# Nanobody replacements against an Actinomycetota cytidine deaminase

The target is cytidine deaminase from Actinomycetota, possibly a single domain of it.

Target sequence: MKRVSENEKLQILAKSTAIRLERSQGAAVRDLTGRTYVATNVSLPSLTLDALEATLAAAISSGASGIEAFSIWGEPASARALTAMNEFAPQAEQV

Starting nanobody, numbered sequentially along the chain: EVQLAESGGGLVEPGGSLRLSCAASGRTSTILLMGWGRQAPGKQRELVATISAEGDSVYVDSVKGRFTISRDNAKNTVYLQMNSLKPEDTAVYYCNAHVLIGPHEPGDSWGQGTQVTVSS

Co-folded model of the target and the binder:
């Protein structure tokens, strides 16, 4: 029951993050301790990250040891992003 | 930081209605979601409803169809319309803001709470 509400919250966070920054893609992840990370896509000539890649980088570099759930809003995640998620947190649930 | 001010609690008979209000002040640009949690005596605090600036909302199952959350973005104010109140809705209701506490990390800010009592 509480987990269902938290997953819906994650979906809303992914959408709101993208819209607030006027980007085409947003992502939100929840780590194994319940902390949440958010980001949008990054599009520079020398650095292209989709939102899930950016969010995963923020989580990992902040000391997350795994991901419980993640949500993507807007354009779908790239194959590279999903591969990275599977490497770090193969049990993570996409919501 | 973000300060949250709740109002609108009180005593009401079963089947009655109340409307809660909460105004946010301070670093309101960091707010991603606004909402309400509640804590009944001897129980853990639970999320009741939350809403984004875009108007997307989520409710705990026990209040769906009876409670409506709404938000006035210009006033940084969130409202909870509580209809068809039941004794099990008795709790302290806390305003909640889900805010950026780091560049990519949201977290919760809570108000001081307002008592809602549903009793005959």
């Amino acid at each position: 029951m509480k987990r269902v509400s938290e997953n819906e919250k994650l979906q809303i966070l992914a959408k709101s993050t993208a819209i607030r920054l006027e980007r085409s893609q947003g992502a939100a992840v929840r780590d194994l301790t319940g902390r949440t990370y958010v980001a949008t896509n990054v599009s520079l000539p020398s650095l292209t990250l989709d939102a899930l890649e950016a969010t995963l980088a923020a989580a990992i570099s902040s000391g997350a040891s795994g991901i419980e759930a993640f949500s993507i809003w807007g354009e779908p995640a790239s194959a590279r992003a999903l591969t990275a998620m599977n490497e770090f947190a193969p049990q993570a649930e996409q919501v | 930081e973000v300060q949250l001010a709740e109002s609108g609690g009180g005593l009401v008979e079963p089947g009655g209605s109340l409307r809660l209000s909460c105004a946010a002040s301070g670093r309101t640009s960091t707010i991603l979601l606004m909402g309400w949690g509640r804590q009944a005596p001897g129980k853990q605090r639970e999320l009741v409803a939350t809403i984004s600036a875009e108007g997307d909302s989520v409710y705990v199952d026990s209040v769906k169809g009876r409670f409506t959350i709404s938000r006035d973005n210009a006033k940084n104010t969130v409202y909870l319309q509580m209809n068809s109140l039941k004794p099990e809705d008795t709790a302290v209701y806390y305003c909640n803001a889900h805010v950026l506490i780091g560049p990519h990390e949201p977290g919760d800010s809570w108000g001081q709470g307002t008592q809602v009592t549903v009793s005959s």

All structures and outcomes here are computed predictions, and none has been tested by experiment.

## Tyrosine in place of Leu32

With tyrosine in place of Leu32 in CDR1, the candidate ranks lower than the starting nanobody. The leucine rests against Leu13 and Arg20 on a target helix, whereas the tyrosine version yields no reliable bound structure. A large, rigid ring may not fit the space between these side chains. The starting sequence remains the working design.

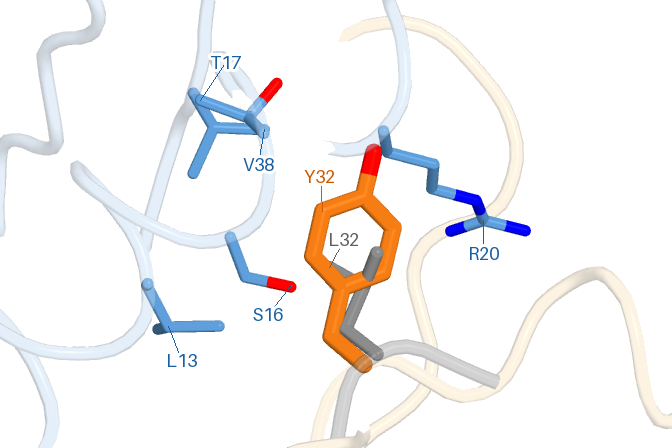
Tyrosine in place of Leu32 near target Leu13 and Arg20, with the old side chain gray, the new one orange and target residues blue. Dashes in these pictures mark polar contacts in a single prediction; only those that persist from model to model count as bonds in the text.

## Proline in place of Leu33

Proline in place of Leu33, the next CDR1 residue, is computed to be strongly unfavorable. The leucine lies against the target's Lys9 and Leu13, but with proline the nanobody cannot be placed with confidence. Proline has less reach, restricts the backbone and lacks an amide hydrogen, any of which could unsettle the loop. Leu33 stays.

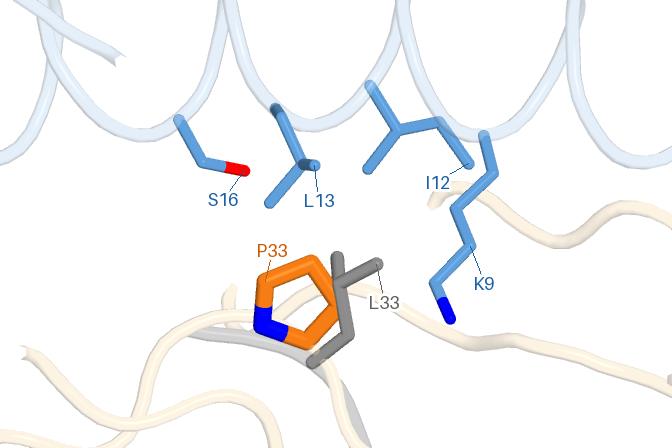
Proline in place of Leu33, with target Lys9, Ile12, Leu13 and Ser16.

## Isoleucine in place of Val58

Isoleucine in place of Val58 in CDR2 improves predicted binding. Valine touches the target's Glu8 and Ile12, and isoleucine keeps both while also reaching Lys9. It retains valine's branch at the beta carbon and adds one carbon, which probably fills the space along the helix more completely. Ile58 joins the working design.

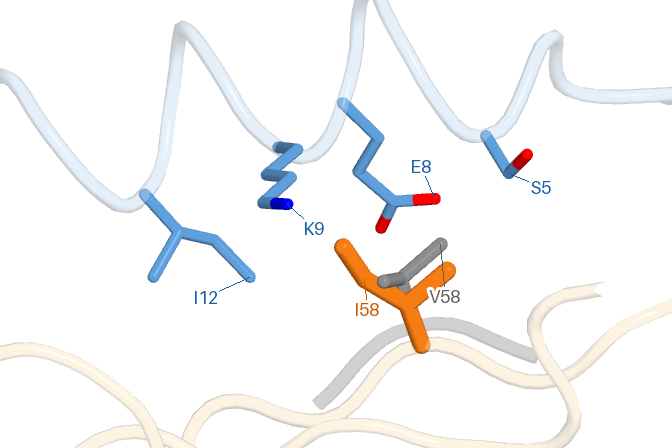
Isoleucine in place of Val58, with target Ser5, Glu8, Lys9 and Ile12.

## Leucine in place of Ser52 and of Ile58

This candidate has leucine in place of both Ser52 and Ile58 in CDR2, and it ranks far lower. In the working design, Ser52 only grazes the target's Ile12 and Ser16, while Ile58 meets Glu8, Lys9 and Ile12. No dependable pose emerges after the change. Crowding at 52 or altered branching at 58 could be responsible, and neither replacement is kept.

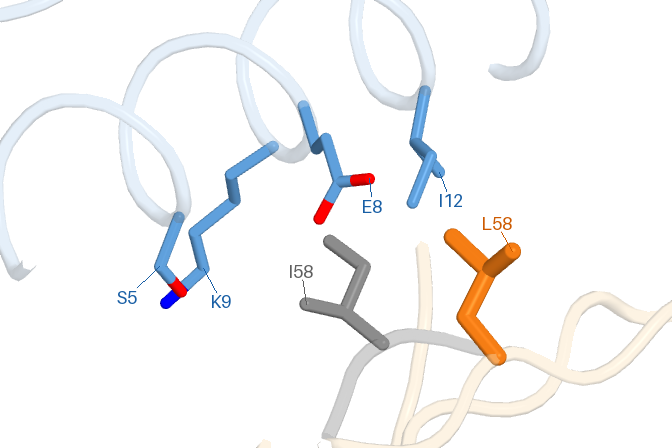
Leucine in place of Ile58, with target Ser5, Glu8, Lys9 and Ile12.

## Methionine in place of Glu54

Predicted binding is greatly reduced by methionine in place of Glu54 in CDR2. The glutamate hydrogen bonds to the target's Ser16 and lies against both Ser16 and Ile19. Methionine keeps only Ile19. Nearby, binder Leu33 picks up target Ile12, while binder Leu32 loses Arg20. Methionine is similar in length but a poor partner for a hydroxyl, suggesting that the polar tip matters. Glu54 is retained.

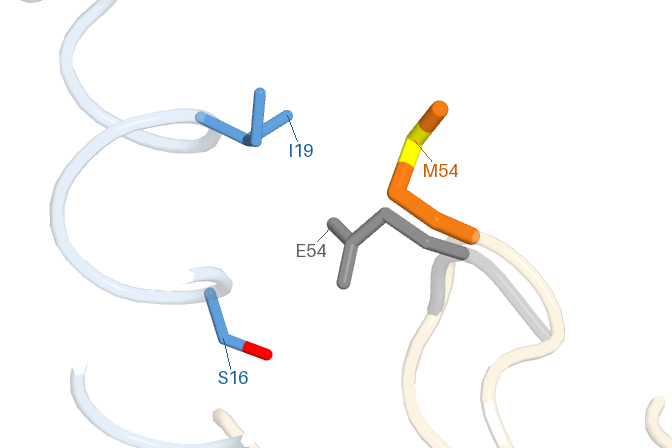
Methionine in place of Glu54, with target Ser16 and Ile19.

## Isoleucine in place of Leu32

Isoleucine in place of Leu32 is computed to be unfavorable. It still touches the target's Leu13 but no longer meets Arg20. The two side chains have the same atoms, so shape is the likely cause: leucine branches farther from the backbone, where it can reach the arginine. The working design keeps Leu32.

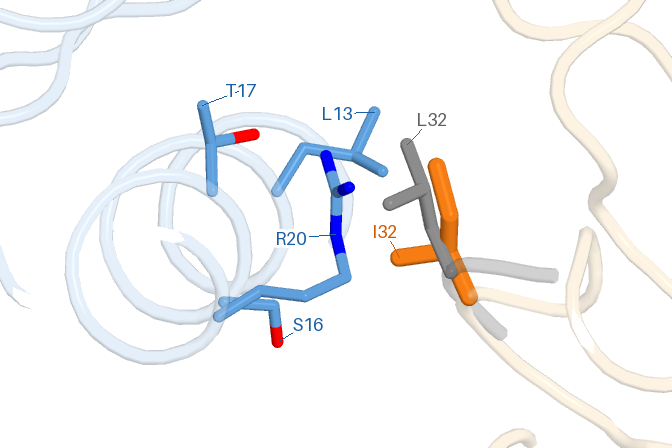
Isoleucine in place of Leu32, with target Leu13, Ser16, Thr17 and Arg20.

## Threonine in place of Ile58

With threonine in place of Ile58, the candidate ranks much lower. Isoleucine's packing against target Glu8, Lys9 and Ile12 gives way to a complex with no trustworthy pose. Threonine is beta-branched like valine and isoleucine, so branching alone is evidently not enough. Its hydroxyl probably suits this patch less well than a hydrocarbon does, and Ile58 stays.

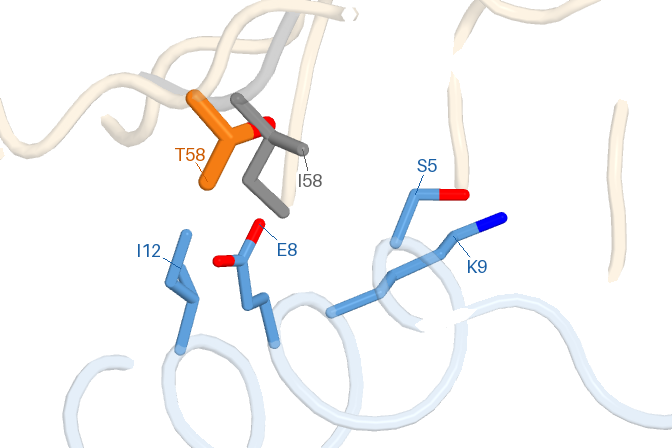
Threonine in place of Ile58, with target Ser5, Glu8, Lys9 and Ile12.

## Aspartate in place of Leu33, leucine in place of Pro106

Combining aspartate in place of Leu33 with leucine in place of Pro106 in CDR3 reduces predicted binding. Asp33 only brushes the target's Lys9 and Leu13, which leucine packed against. Leu106 keeps proline's contacts with Thr36 and Val38 on a target strand, reaches Leu13, and adds a backbone hydrogen bond to Thr36.

Elsewhere, binder Leu47 meets target Ser5. Target Lys9 gains packing from binder Thr50 and a hydrogen bond from Asn96, but loses its salt bridge to Asp108. Lost packing at 33 may outweigh the gains, though the pair cannot establish that. Both replacements are dropped.

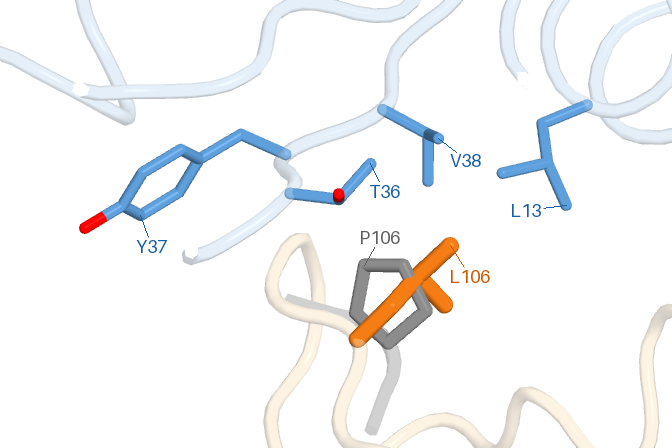
Leucine in place of Pro106, with target Leu13, Thr36, Tyr37 and Val38.

## Phenylalanine in place of Glu54 and of His104

Phenylalanine in place of both Glu54 and His104 ranks lower than the working design. Phe54 touches target Ile19 but gives up Ser16, and binder Leu32 again loses Arg20. In CDR3, Phe104 keeps the backbone-to-backbone hydrogen bond with target Val38 and the contact with Ala58, and adds Ala39. However, it lacks histidine's further hydrogen bond to the Val38 backbone. Each ring removes a polar interaction, so either could contribute, and neither is carried forward.

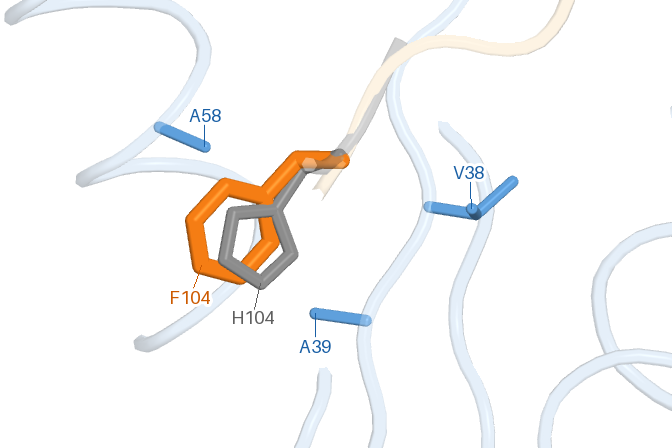
Phenylalanine in place of His104, with target Val38, Ala39 and Ala58.

## Isoleucine in place of Leu33

The candidate with isoleucine in place of Leu33 ranks lower. Both side chains touch the target's Lys9 and Leu13, so the contacts do not explain the difference. Leu33 remains in the working design.

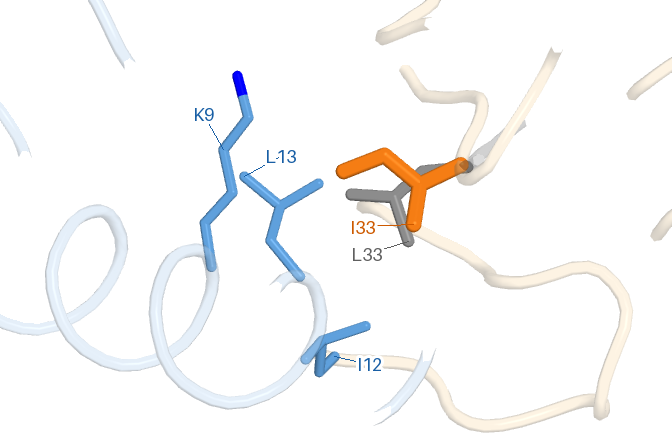
Isoleucine in place of Leu33, with target Lys9, Ile12 and Leu13.

## Leucine in place of Met34, glutamate in place of His98

Leucine in place of Met34 in CDR1, together with glutamate in place of His98 in CDR3, is computed to be favorable. Neither residue at 34 makes a lasting target contact. His98 lies against the target's Lys9 and Leu13, whereas Glu98 gives up Leu13, stays against Lys9 and forms a salt bridge with it. That charge pairing may help, but so might a change in the nanobody's own packing at 34. Both replacements enter the working design.

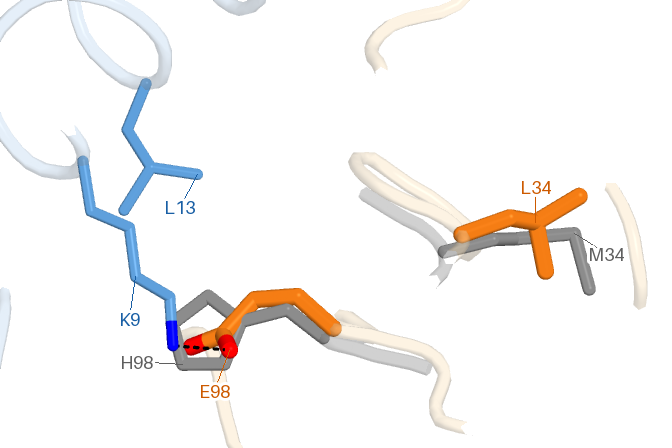
Glutamate in place of His98 and leucine in place of Met34, with target Lys9 and Leu13.

## Aspartate in place of Pro106

Aspartate in place of Pro106 sharply reduces predicted binding. Proline sits against the target's Thr36 and Val38, while aspartate finds no stable contact. Target Lys9 also loses its packing with binder Glu98 and its salt bridge with Asp108. A carboxylate is costly to shield from water against a largely nonpolar patch, which may push this part of CDR3 away. The replacement is discarded.

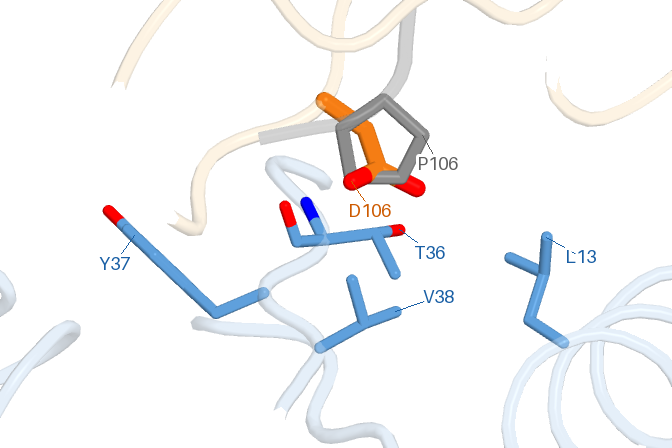
Aspartate in place of Pro106, with target Leu13, Thr36, Tyr37 and Val38.

## Alanine in place of Ser57

Predicted binding is essentially unchanged with alanine in place of Ser57 in CDR2. Either residue makes only glancing contact with the target's Ile12, so the hydroxyl appears to add little. The working design keeps Ser57.

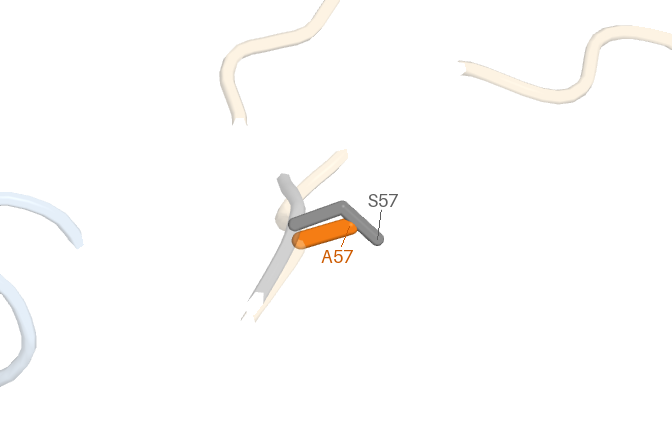
Alanine in place of Ser57, with no target residue close enough to be drawn.

## Glycine in place of Glu54, isoleucine in place of Leu100

With glycine in place of Glu54 and isoleucine in place of Leu100 in CDR3, the candidate ranks far lower. Gly54 has no persistent target contact, forfeiting glutamate's hold on Ser16 and Ile19. Ile100, like leucine, only skims the target's Arg20 and Val38.

Binder Leu32 gains packing and a backbone hydrogen bond with target Ser16, and binder Leu33 reaches Ile12, yet these do not make up the loss. The methionine result makes position 54 the likelier cause, although glycine is not tested alone. Neither replacement is kept.

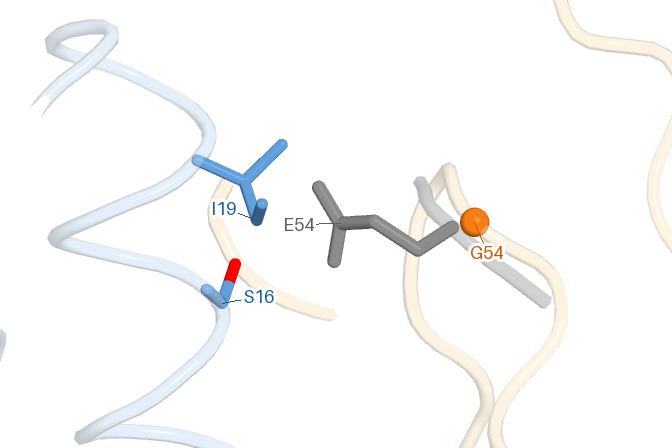
Glycine in place of Glu54, with target Ser16 and Ile19.

## Arginine in place of Ser52

Arginine in place of Ser52 is computed to be highly unfavorable. Serine sits just at the edge of contact with the target's Ile12 and Ser16, and with arginine no credible bound arrangement is found. There may be too little room for a long side chain, and its charge could be unwelcome near target Lys15. A residue that makes little contact is not necessarily free to grow, and Ser52 stays.

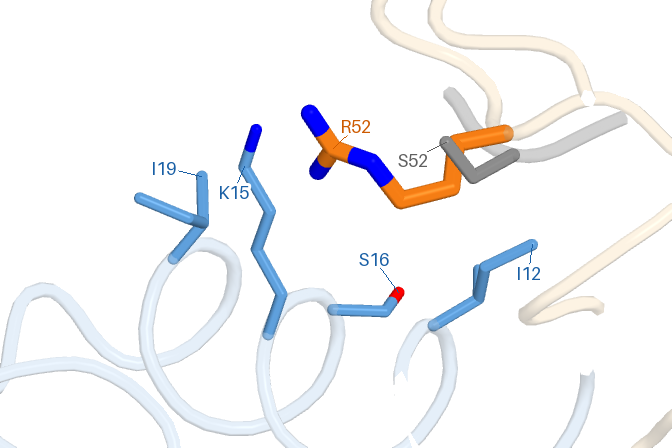
Arginine in place of Ser52, with target Ile12, Lys15, Ser16 and Ile19.

## Leucine in place of Glu98

The candidate with leucine in place of Glu98 ranks about level with the working design. Leucine trades the packing and salt bridge at target Lys9 for contact with Leu13, and binder Asp108 also loses its bridge to Lys9. Nonpolar packing seems able to stand in for charge pairing here, so the Glu98 salt bridge does not look essential. With no gain, Glu98 stays.

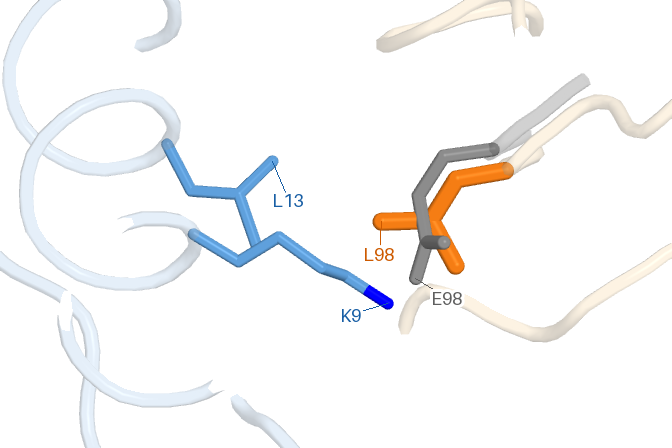
Leucine in place of Glu98, with target Lys9 and Leu13.

## Valine in place of Pro106

Valine in place of Pro106 ranks higher. It preserves the packing against the target's Thr36 and Val38 and adds a backbone-to-backbone hydrogen bond with Thr36. Binder Thr50 now meets target Lys9 and binder Glu105 lies against Tyr37, while the bridge from binder Asp108 to Lys9 is lost.

Unlike proline, valine has an amide hydrogen to donate, and it readily adopts an extended backbone. Aspartate has that hydrogen too, so the benefit probably also depends on a nonpolar side chain that stays against the strand. Val106 becomes part of the working design.

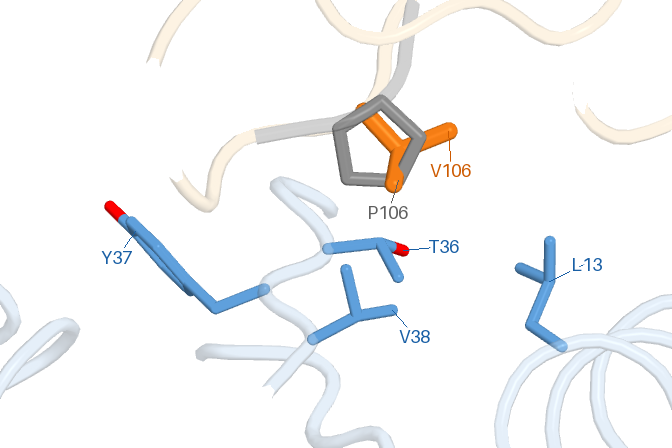
Valine in place of Pro106, with target Leu13, Thr36, Tyr37 and Val38.

## Proline in place of Leu33, threonine in place of Ser52

Predicted binding is much reduced by proline in place of Leu33 combined with threonine in place of Ser52. Pro33 keeps target Leu13 but loses Lys9, while Thr52 packs against Ile12, which serine only grazed.

Binder Leu47 gains target Ser5, and the salt bridge from binder Asp108 to Lys9 returns. However, binder Thr50, Glu54 and Asp56 lose their packing on target Lys9, Ser16 and Ile12, respectively. Proline's earlier result makes it the main suspect, leaving threonine's own effect unknown. Both are dropped.

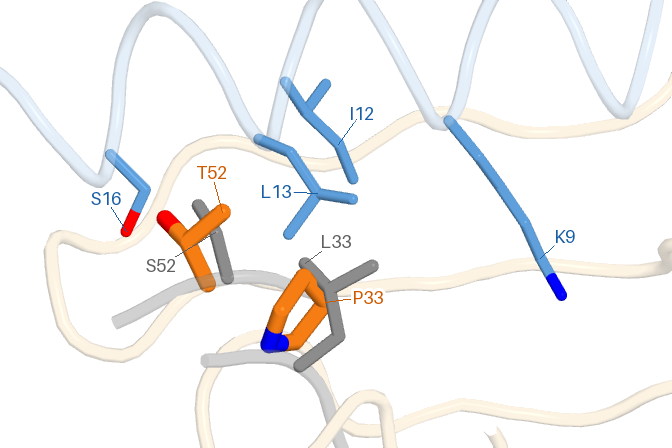
Proline in place of Leu33 and threonine in place of Ser52, with target Lys9, Ile12, Leu13 and Ser16.

## Aspartate in place of Ser57

Aspartate in place of Ser57 is computed to be roughly neutral. Like serine and alanine, it hardly reaches the target's Ile12, suggesting that the charge can remain in water. The working design keeps Ser57.

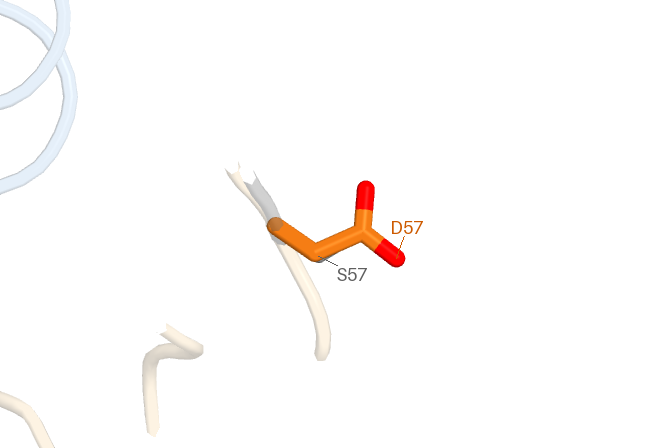
Aspartate in place of Ser57, with no target residue close enough to be drawn.

## The final design

The best design has leucine in place of Met34, isoleucine in place of Val58, glutamate in place of His98 and valine in place of Pro106. It ranks far higher than the start, and its interface is predicted with confidence.

Final sequence: EVQLAESGGGLVEPGGSLRLSCAASGRTSTILLLGWGRQAPGKQRELVATISAEGDSIYVDSVKGRFTISRDNAKNTVYLQMNSLKPEDTAVYYCNAEVLIGPHEVGDSWGQGTQVTVSS

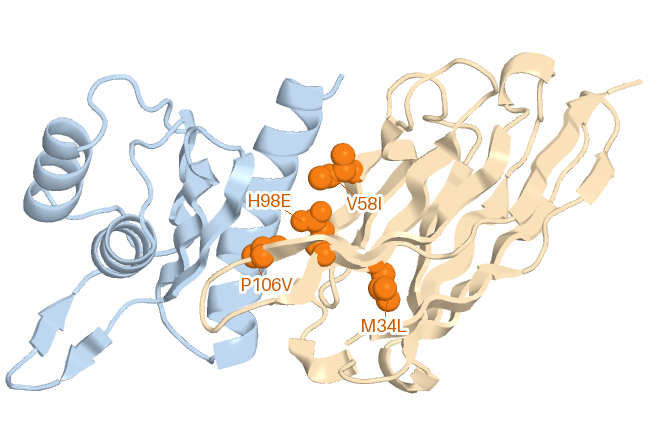
The whole final complex, with the target pale blue, the binder pale orange and side chains that differ from the start shown as orange spheres.

## What this target wants from a binder

Along the target helix from Glu8 to Arg20, the predictions favor closely fitted aliphatic side chains: leucine at binder positions 32 and 33, and isoleucine at 58. Acidic residues complement them, with binder Glu54 hydrogen bonding to target Ser16 and binder Asp56 pairing with Lys15, though Asp56 is never varied. At binder position 98, glutamate facing target Lys9 and leucine facing Leu13 do about equally well.

At the target strand, the predictions favor backbone pairing backed by nonpolar packing. Binder Val106 hydrogen bonds to target Thr36, binder His104 does so to Val38, and binder Glu105 rests on Tyr37 between them.

The replacements predicted to be worth avoiding are tyrosine or isoleucine at binder position 32, proline or isoleucine at 33, threonine at 58 and aspartate at 106. Removing the carboxylate at 54 or adding bulk at 52 also ranks lower in every candidate tried, though several of those carry a second replacement. Binder position 57 accepts alanine or aspartate with no apparent change in predicted binding.